Biochemist: A loop tyrosine stands out at this site on our target, the Ragulator complex protein LAMTOR3 from Decapoda.

The target reads: MAEEMRRNLMELMKSTDDVLGIIVTDRDGVPILKVAEEEAPELGLRPTFISTFNIATDQAGKLGMGRNSRMVCVYGRYQVVHFNHLPMVVTVIASSVANTGQLLALDSQMAPLLASLTNVVDV

The starting minibinder reads: DKVIIILQLDPAKPGSLDPNDPGVVVIDALKVIAEGVELTEENLRIIRRIIALLKRAKKVIEGN

The two are predicted to dock like this:
């Protein structure tokens, strides 16, 4: 159920060092599932923040290299990772000291959970 | 399926991403370049738009 899926996402977040939040949304940034540590920046959890990355990934699809599937932003205090699995999008917010390769590895670790969510959302 | 990687050159610790991986595109926001993309006038405009969007996101989450 949704509570079990949230618990599984929580365990994934806690098992990956320096991750502050993982948010699963639709293409408009509407939340489907969200977990966050207390230290997560609240503004980064908002649909408008997340939708900025959805707009950016759509622009990247116009570069003649096909659909953009992953985007990593390294900022001063945070890293933000975007996985494009339409109709769902995953946004990971992490501290700037996080290992970027470990953050990218979450993509494959998220796959079983996203498959379960697809079955629930599409009905 | 391609990965777009935007590197913010402000002093964050590097996550090292291998640009030799298939489908990895590295965008250097300070130089407005992207490796692995044809640098047509249209693509440069798209790259600048992406950079602007992601810089605004930085201001939202970091306050600067």
């Amino acid at each position: 159920m949704a509570e079990e899926m949230r618990r599984n996402l929580m365990e994934l977040m806690k098992s990956t060092d320096d991750v502050l939040g993982i948010i699963v949304t639709d293409r408009d940034g509407v939340p489907i599932l969200k977990v966050a540590e207390e230290e997560a920046p609240e503004l980064g959890l908002r649909p408008t923040f997340i939708s900025t990355f959805n707009i950016a990934t759509d622009q990247a699809g116009k570069l003649g290299m096909g659909r953009n599937s992953r985007m990593v932003c390294v900022y001063g205090r945070y890293q933000v990772v975007h996985f494009n699995h339409l109709p769902m999008v995953v946004t990971v917010i992490a501290s700037s000291v996080a290992n970027t390769g470990q953050l990218l590895a979450l993509d494959s670790q998220m796959a079983p959970l996203l498959a379960s969510l697809t079955n629930v959302v599409d009905v | 399926d391609k990965v777009i990687i935007i590197l913010q050159l402000d002093p964050a610790k590097p996550g090292s991403l291998d640009p030799n991986d298939p489908g990895v595109v590295v965008i250097d926001a300070l130089k407005v370049i992207a490796e692995g993309v044809e640098l047509t006038e249209e693509n440069l405009r798209i790259i600048r738009r992406i950079i602007a969007l992601l810089k605004r996101a930085k201001k939202v989450i970091e306050g600067n």

Structural biologist: All structures and outcomes here are computed rather than measured, so each verdict on binding is a prediction from a modelled interface. That tyrosine is target Tyr75. The binder's helix runs from target Leu63 past Phe49 to reach it, while the binder's first strand pairs with the backbone of target Val72.

Biochemist: Round one makes the binder swaps p.Gln8Asn, p.Leu9Phe and p.Leu54Ala. What happens?

Structural biologist: Strand residues Gln8 and Leu9 have no steady partners, while helix residue Leu54 rests against target Phe53, Ala56, Met71 and Cys73. Computed binding goes up sharply, making this the reference, the design later swaps build on. Asn8 hydrogen-bonds to target Arg70, Phe9 lies against target Ala60 and the Met65 to Asn68 loop, and Ala54 gives up the leucine's packing. Better strand anchoring probably helps, though no swap is tested alone.

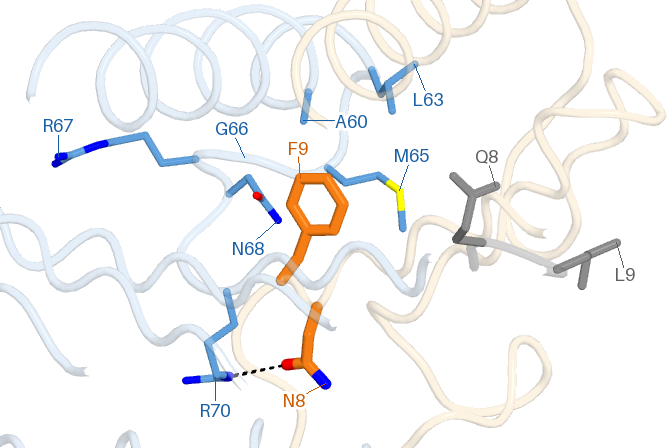
The swaps p.Leu9Phe and p.Gln8Asn near target Met65 and Arg70, with the old binder laid onto the new pose, old side chains gray, new ones orange and target residues blue. Throughout, dashed lines are the polar contacts of just the one model drawn; the discussion ignores those that don't recur across predictions.

Biochemist: What about p.Val3Ile, p.Phe9Asp and p.Pro14Gln?

Structural biologist: Val3 touches target Tyr75, Phe9 covers the target's Met65 loop, and Pro14 meets target Arg70. Computed binding goes down a long way. Asp9 and Gln14 hydrogen-bond to target Ser69 and Asp107 respectively, and the strand pairing slips, bringing Ile3 onto target Met71 and Cys73. Losing the aromatic anchor may permit that slide.

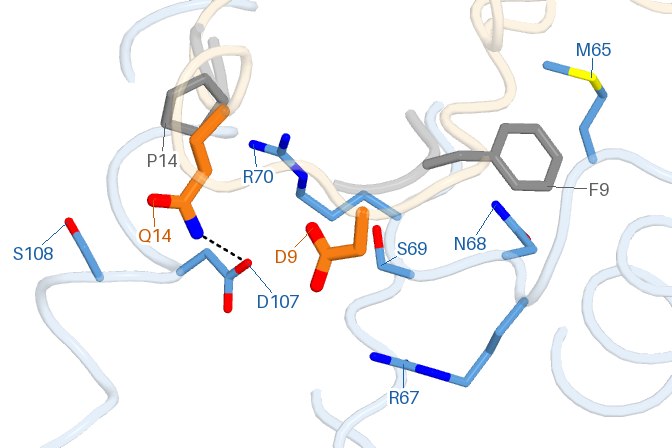
The swaps p.Phe9Asp and p.Pro14Gln, with target Met65, Ser69, Arg70 and Asp107.

Biochemist: And p.Pro11Glu, p.Ile50Ser and p.Lys58Ile?

Structural biologist: Pro11 grazes target Arg70; on the helix, Ile50 contacts target Gln59 and Ala60, and Lys58 target Tyr75. Computed binding goes down steeply. No reliable pose emerges, so I can only suspect that small, polar serine removes important hydrophobic packing.

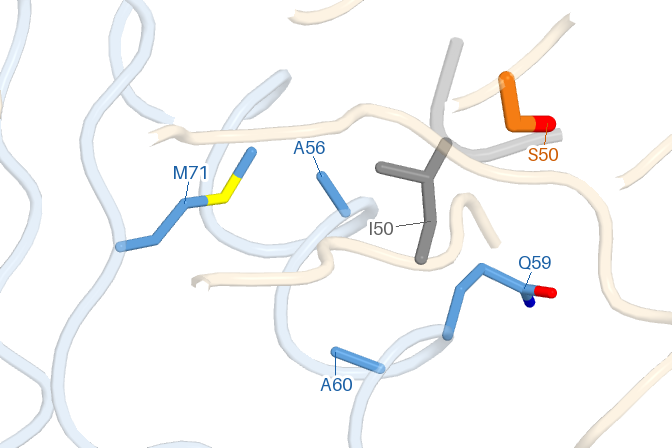
The swap p.Ile50Ser laid onto the earlier pose, near target Gln59 and Ala60.

Biochemist: How do the helix swaps p.Ile46Phe and p.Ala57Ile fare?

Structural biologist: Ile46 sits against target Gln59, Lys62 and Leu63, and Ala57 against target Phe49 and Phe53. With this pair, computed binding goes down. Phe46 loses target Gln59, while Ile57 adds target Thr52 and Tyr75. The extra bulk may seat the helix less comfortably.

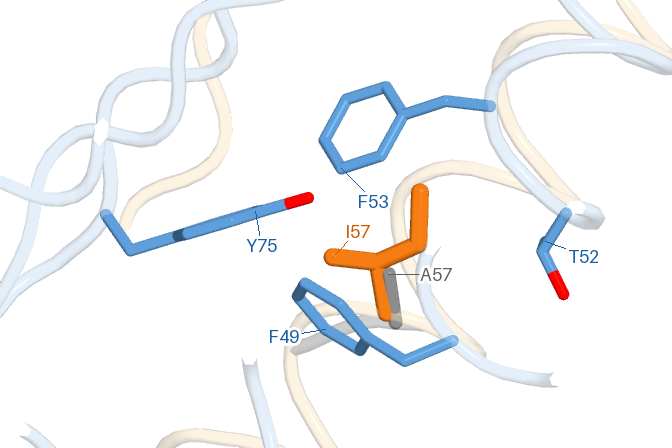
The swap p.Ala57Ile among target Phe49, Thr52, Phe53 and Tyr75.

Biochemist: What comes of p.Lys2Leu, p.Asn8Asp and p.Gly15Arg?

Structural biologist: Lys2 leans on target Val74, Asn8 bonds to target Arg70, and Gly15 skims the target helix around Leu104. Computed binding goes down heavily. Asp8 gains a salt bridge to target Arg70, but Leu2 hardly reaches the target and Arg15 finds no lasting partner. Binder Phe9 and Leu17 also lose some packing, and together these losses may outweigh the charge pair.

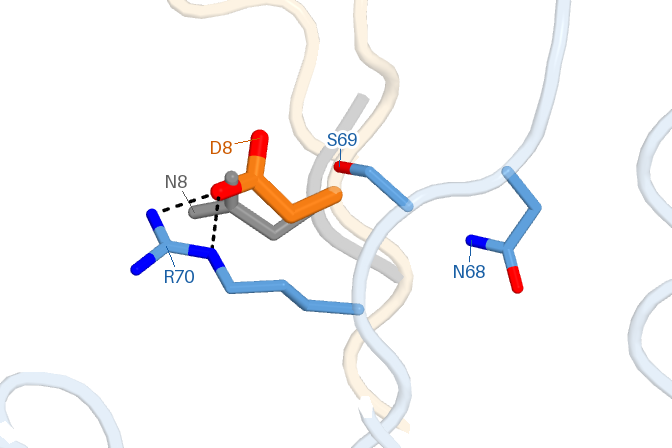
The swap p.Asn8Asp beside target Asn68, Ser69 and Arg70.

Biochemist: Next come p.Val3Ala, p.Leu7His and p.Glu62Arg.

Structural biologist: Val3 touches target Tyr75, and Leu7 target Ala60, Asn68 and Met71. Glu62, at the helix end, hydrogen-bonds to the target backbone from Gly76 to Tyr78. Computed binding goes down sharply, leaving no trustworthy pose. Arginine cannot accept hydrogen bonds as glutamate does, which is one possible cause.

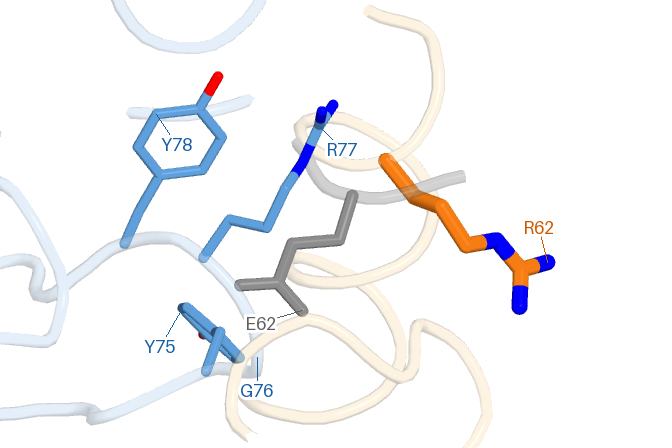
The swap p.Glu62Arg by target Tyr75 through Tyr78.

Biochemist: What of p.Leu7Ile, p.Asn8Trp and p.Ala57Arg?

Structural biologist: Leu7 and Asn8 hold the target around Met71 and Arg70, and Ala57 faces target Phe49 and Phe53. Computed binding stays about level, so the reference stands. Ile7 loses target Asn68, Trp8 keeps the backbone pairing and reaches target Leu104, and Arg57 hydrogen-bonds to target Thr52 and His82. Those gains may offset losses, including binder Leu17's packing on target Thr100 and Gly101.

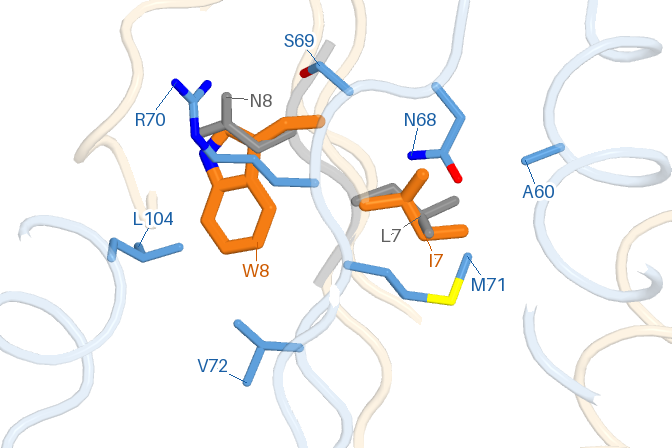
The swaps p.Asn8Trp and p.Leu7Ile, with target Arg70, Met71 and Leu104.

Biochemist: And p.Pro11Gly with p.Ile47Val?

Structural biologist: Pro11 only brushes target Arg70, as Ile47 does target Leu63. Computed binding goes up, and this becomes the reference. Neither new residue adds contact, but binder Asn8 gains backbone pairing with target Ser69, and binder Asp10 with target Arg67. Glycine's flexibility plausibly lets the pairing extend, although the valine may contribute.

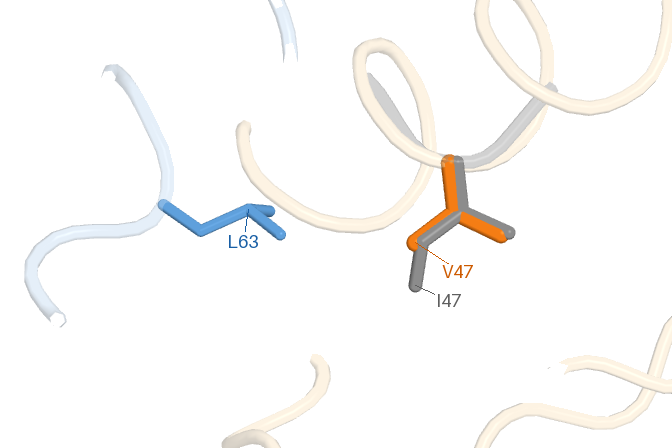
The swap p.Ile47Val near target Leu63.

Biochemist: Where do p.Arg56Tyr, p.Val60Met and p.Glu62Leu lead?

Structural biologist: Along the helix, Arg56 grazes target Thr52, Val60 contacts target Leu43 and Phe49, and Glu62 grips the target's Tyr75 loop. Here computed binding goes down. Tyr56 stays peripheral, Met60 trades target Leu43 for Thr48, and Leu62 retains only packing against target Tyr78. The lost glutamate hydrogen bonds are the likeliest cost.

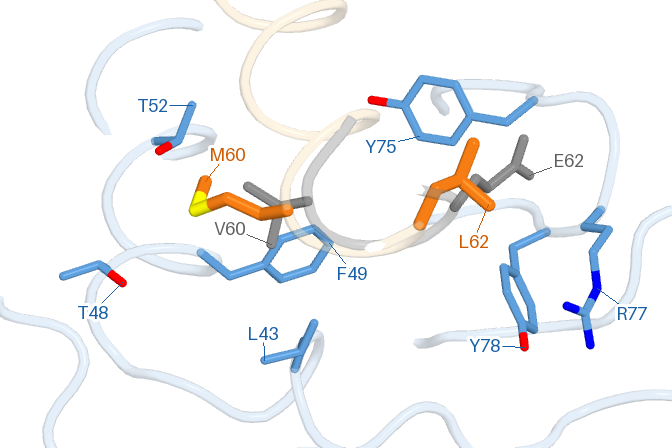
The swaps p.Glu62Leu and p.Val60Met, with target Leu43, Phe49 and Tyr78.

Biochemist: What do p.Leu53Glu and p.Ile61Phe do?

Structural biologist: Leu53 lies on target Thr52, Ile55 and Ala56, while Ile61 nestles among target Pro41, Phe49, Tyr78 and Ile93. Computed binding goes down in this round. Glu53 loses target Ala56, and Phe61 adds target Val80, but its helix neighbours shed contacts. Either charge on a largely nonpolar patch or crowding by the ring could be responsible.

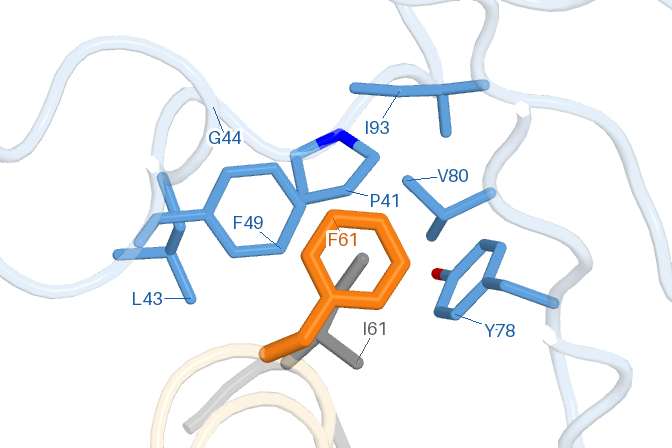
The swap p.Ile61Phe among target Pro41, Phe49, Tyr78, Val80 and Ile93.

Biochemist: Then p.Ile6Trp, p.Ala12Pro and p.Gly15Leu?

Structural biologist: Ile6 pairs with target Val72; in the following loop, Ala12's backbone bonds to target Arg70 and Gly15 skims target Leu104. Computed binding goes down by a wide margin. Trp6 keeps the pairing and Leu15 reaches target Arg70 and Leu104, but Pro12 loses its bond, and binder Asp10 its backbone bond to target Ser69. A stiffer loop may fit poorly.

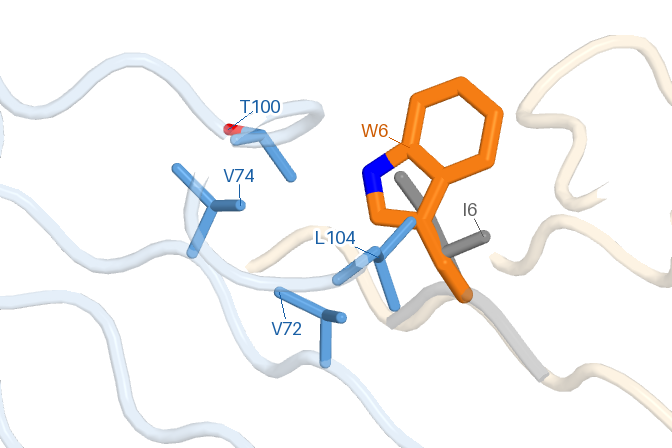
The swap p.Ile6Trp near target Val72, Val74, Thr100 and Leu104.

Biochemist: How about p.Ile4Leu and p.Ala57Pro?

Structural biologist: Ile4 pairs with the backbone of target Val74, and Ala57 meets target Phe49 and Phe53. The result is that computed binding goes down. Leu4 preserves the pairing and Pro57 adds target Thr52, but binder Lys2 leaves target Val74 and Tyr75. Proline lacks the amide hydrogen a helix uses, so distortion is plausible.

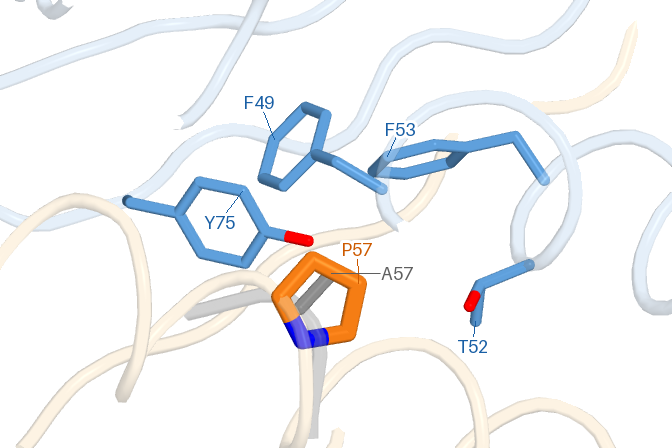
The swap p.Ala57Pro facing target Phe49, Thr52 and Phe53.

Biochemist: What follows from p.Leu7Val, p.Asp10Leu and p.Leu53Gly?

Structural biologist: Leu7 touches target Met71, Asp10 makes a salt bridge to target Arg67 and hydrogen bonds to target Ser69, and Leu53 covers the target helix around Ile55. Computed binding goes down greatly. The pose shifts: Val7 pairs with target Val72 and Val74, Leu10 lands by target Tyr75, and Gly53 scarcely makes contact. Removing polar and hydrophobic anchors together probably unseats the binder.

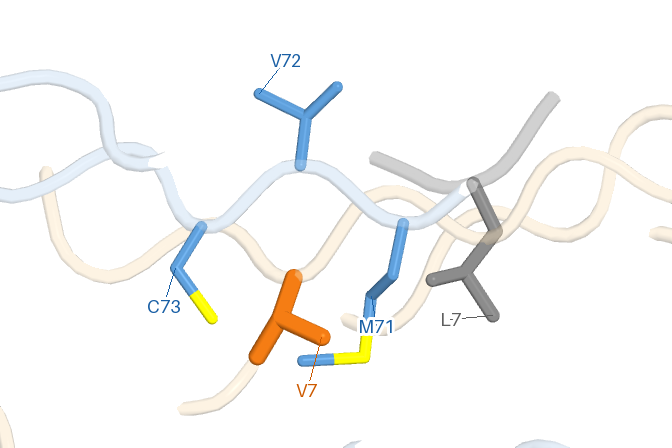
The swap p.Leu7Val by target Met71, Val72 and Cys73, with the old binder laid onto the new pose.

Biochemist: And p.Asp10Ala with p.Glu62Ile?

Structural biologist: These acids hold separate target loops, Asp10 at Arg67 and Glu62 around Tyr75. Without them, computed binding goes down steeply. Ala10 keeps only its backbone pairing, and Ile62 just brushes target Tyr75. This suggests the carboxylates matter, though their shares cannot be separated.

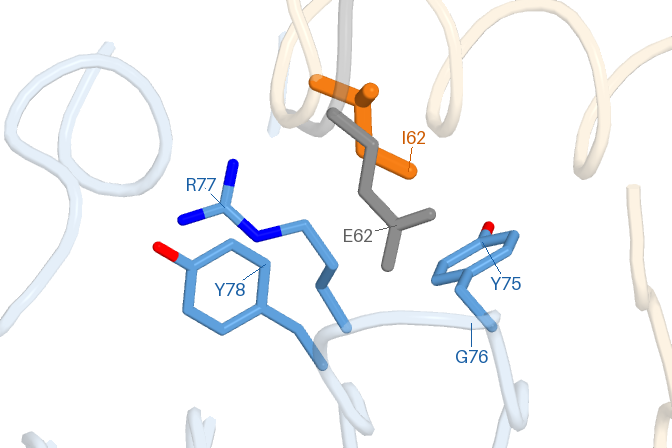
The swap p.Glu62Ile beside target Tyr75 through Tyr78.

Biochemist: What happens with p.Asn8Arg, p.Leu17Glu and p.Arg49Lys?

Structural biologist: Asn8 bonds to target Arg70, loop residue Leu17 rests on target Thr100 and Gly101, and helix residue Arg49 bonds to target Gln59. Computed binding goes down. Arg8 keeps the backbone pairing but brings like charge near target Arg70, Glu17 disengages, and Lys49 loses the hydrogen bond. Any of these might contribute.

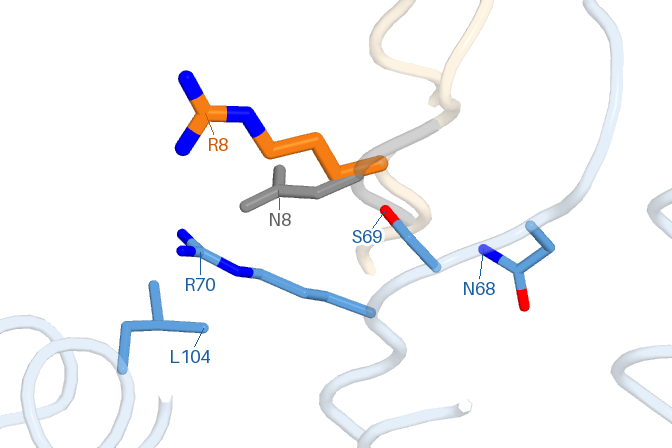
The swap p.Asn8Arg near target Asn68, Ser69 and Arg70.

Biochemist: And p.Asn8Met with p.Ile33Thr?

Structural biologist: Asn8 bonds along target Asn68 to Arg70, while Ile33, on the third strand, has no regular target contact. Computed binding is essentially unchanged, and the reference stays. Thr33 remains uninvolved; Met8 keeps the backbone bonds and reaches target Met71 and Leu104, perhaps balancing binder Asp10's lost bonds to target Ser69.

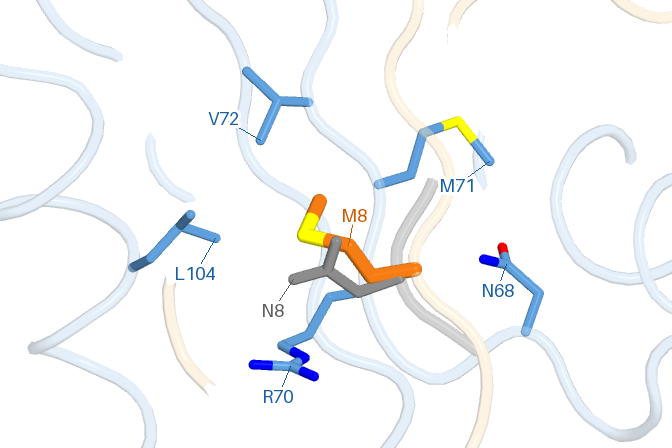
The swap p.Asn8Met with target Arg70, Met71 and Leu104.

Biochemist: Which design comes out best overall?

Structural biologist: The one from round eight, carrying p.Gln8Asn, p.Leu9Phe, p.Pro11Gly, p.Ile47Val and p.Leu54Ala. Its predicted binding is far better than the start's, and its interface is confidently modelled.

It reads: DKVIIILNFDGAKPGSLDPNDPGVVVIDALKVIAEGVELTEENLRIVRRIIALAKRAKKVIEGN

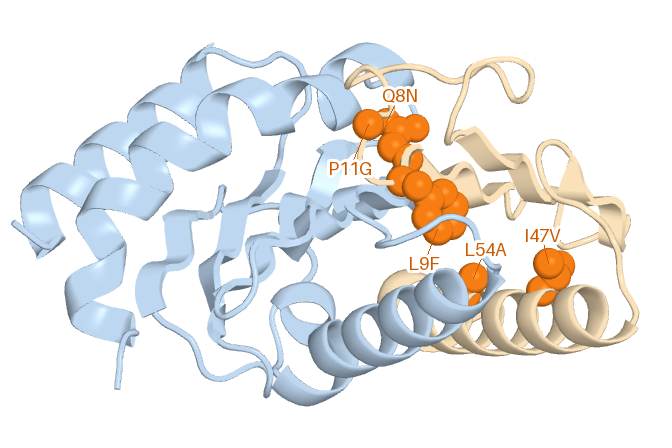
The whole final complex, with the target pale blue, the binder pale orange and side chains that differ from the start as orange spheres.

Biochemist: So what does this target want from a binder?

Structural biologist: The predictions favor backbone pairing along the target from Val74 back to Arg67, with aromatic binder Phe9 against the target's Met65 loop and perhaps a flexible residue at binder position 11. They favor acids at both ends of the interface: binder Asp10 for target Arg67 and Ser69, and binder Glu62 for the backbone beyond target Tyr75. Between them, binder Ile46, Ile50, Leu53, Val60 and Ile61 supply an aliphatic helix face.

Binder position 8 accommodates asparagine, tryptophan or methionine, whereas designs with a charge there fare worse. Position 57 takes alanine, or an arginine that finds hydrogen bonds, while designs with isoleucine or proline lose ground. Because the swaps come in groups, these preferences are inferences, but the predictions argue against removing the acids, making hydrophobic anchors polar, or stiffening the loop after the first strand.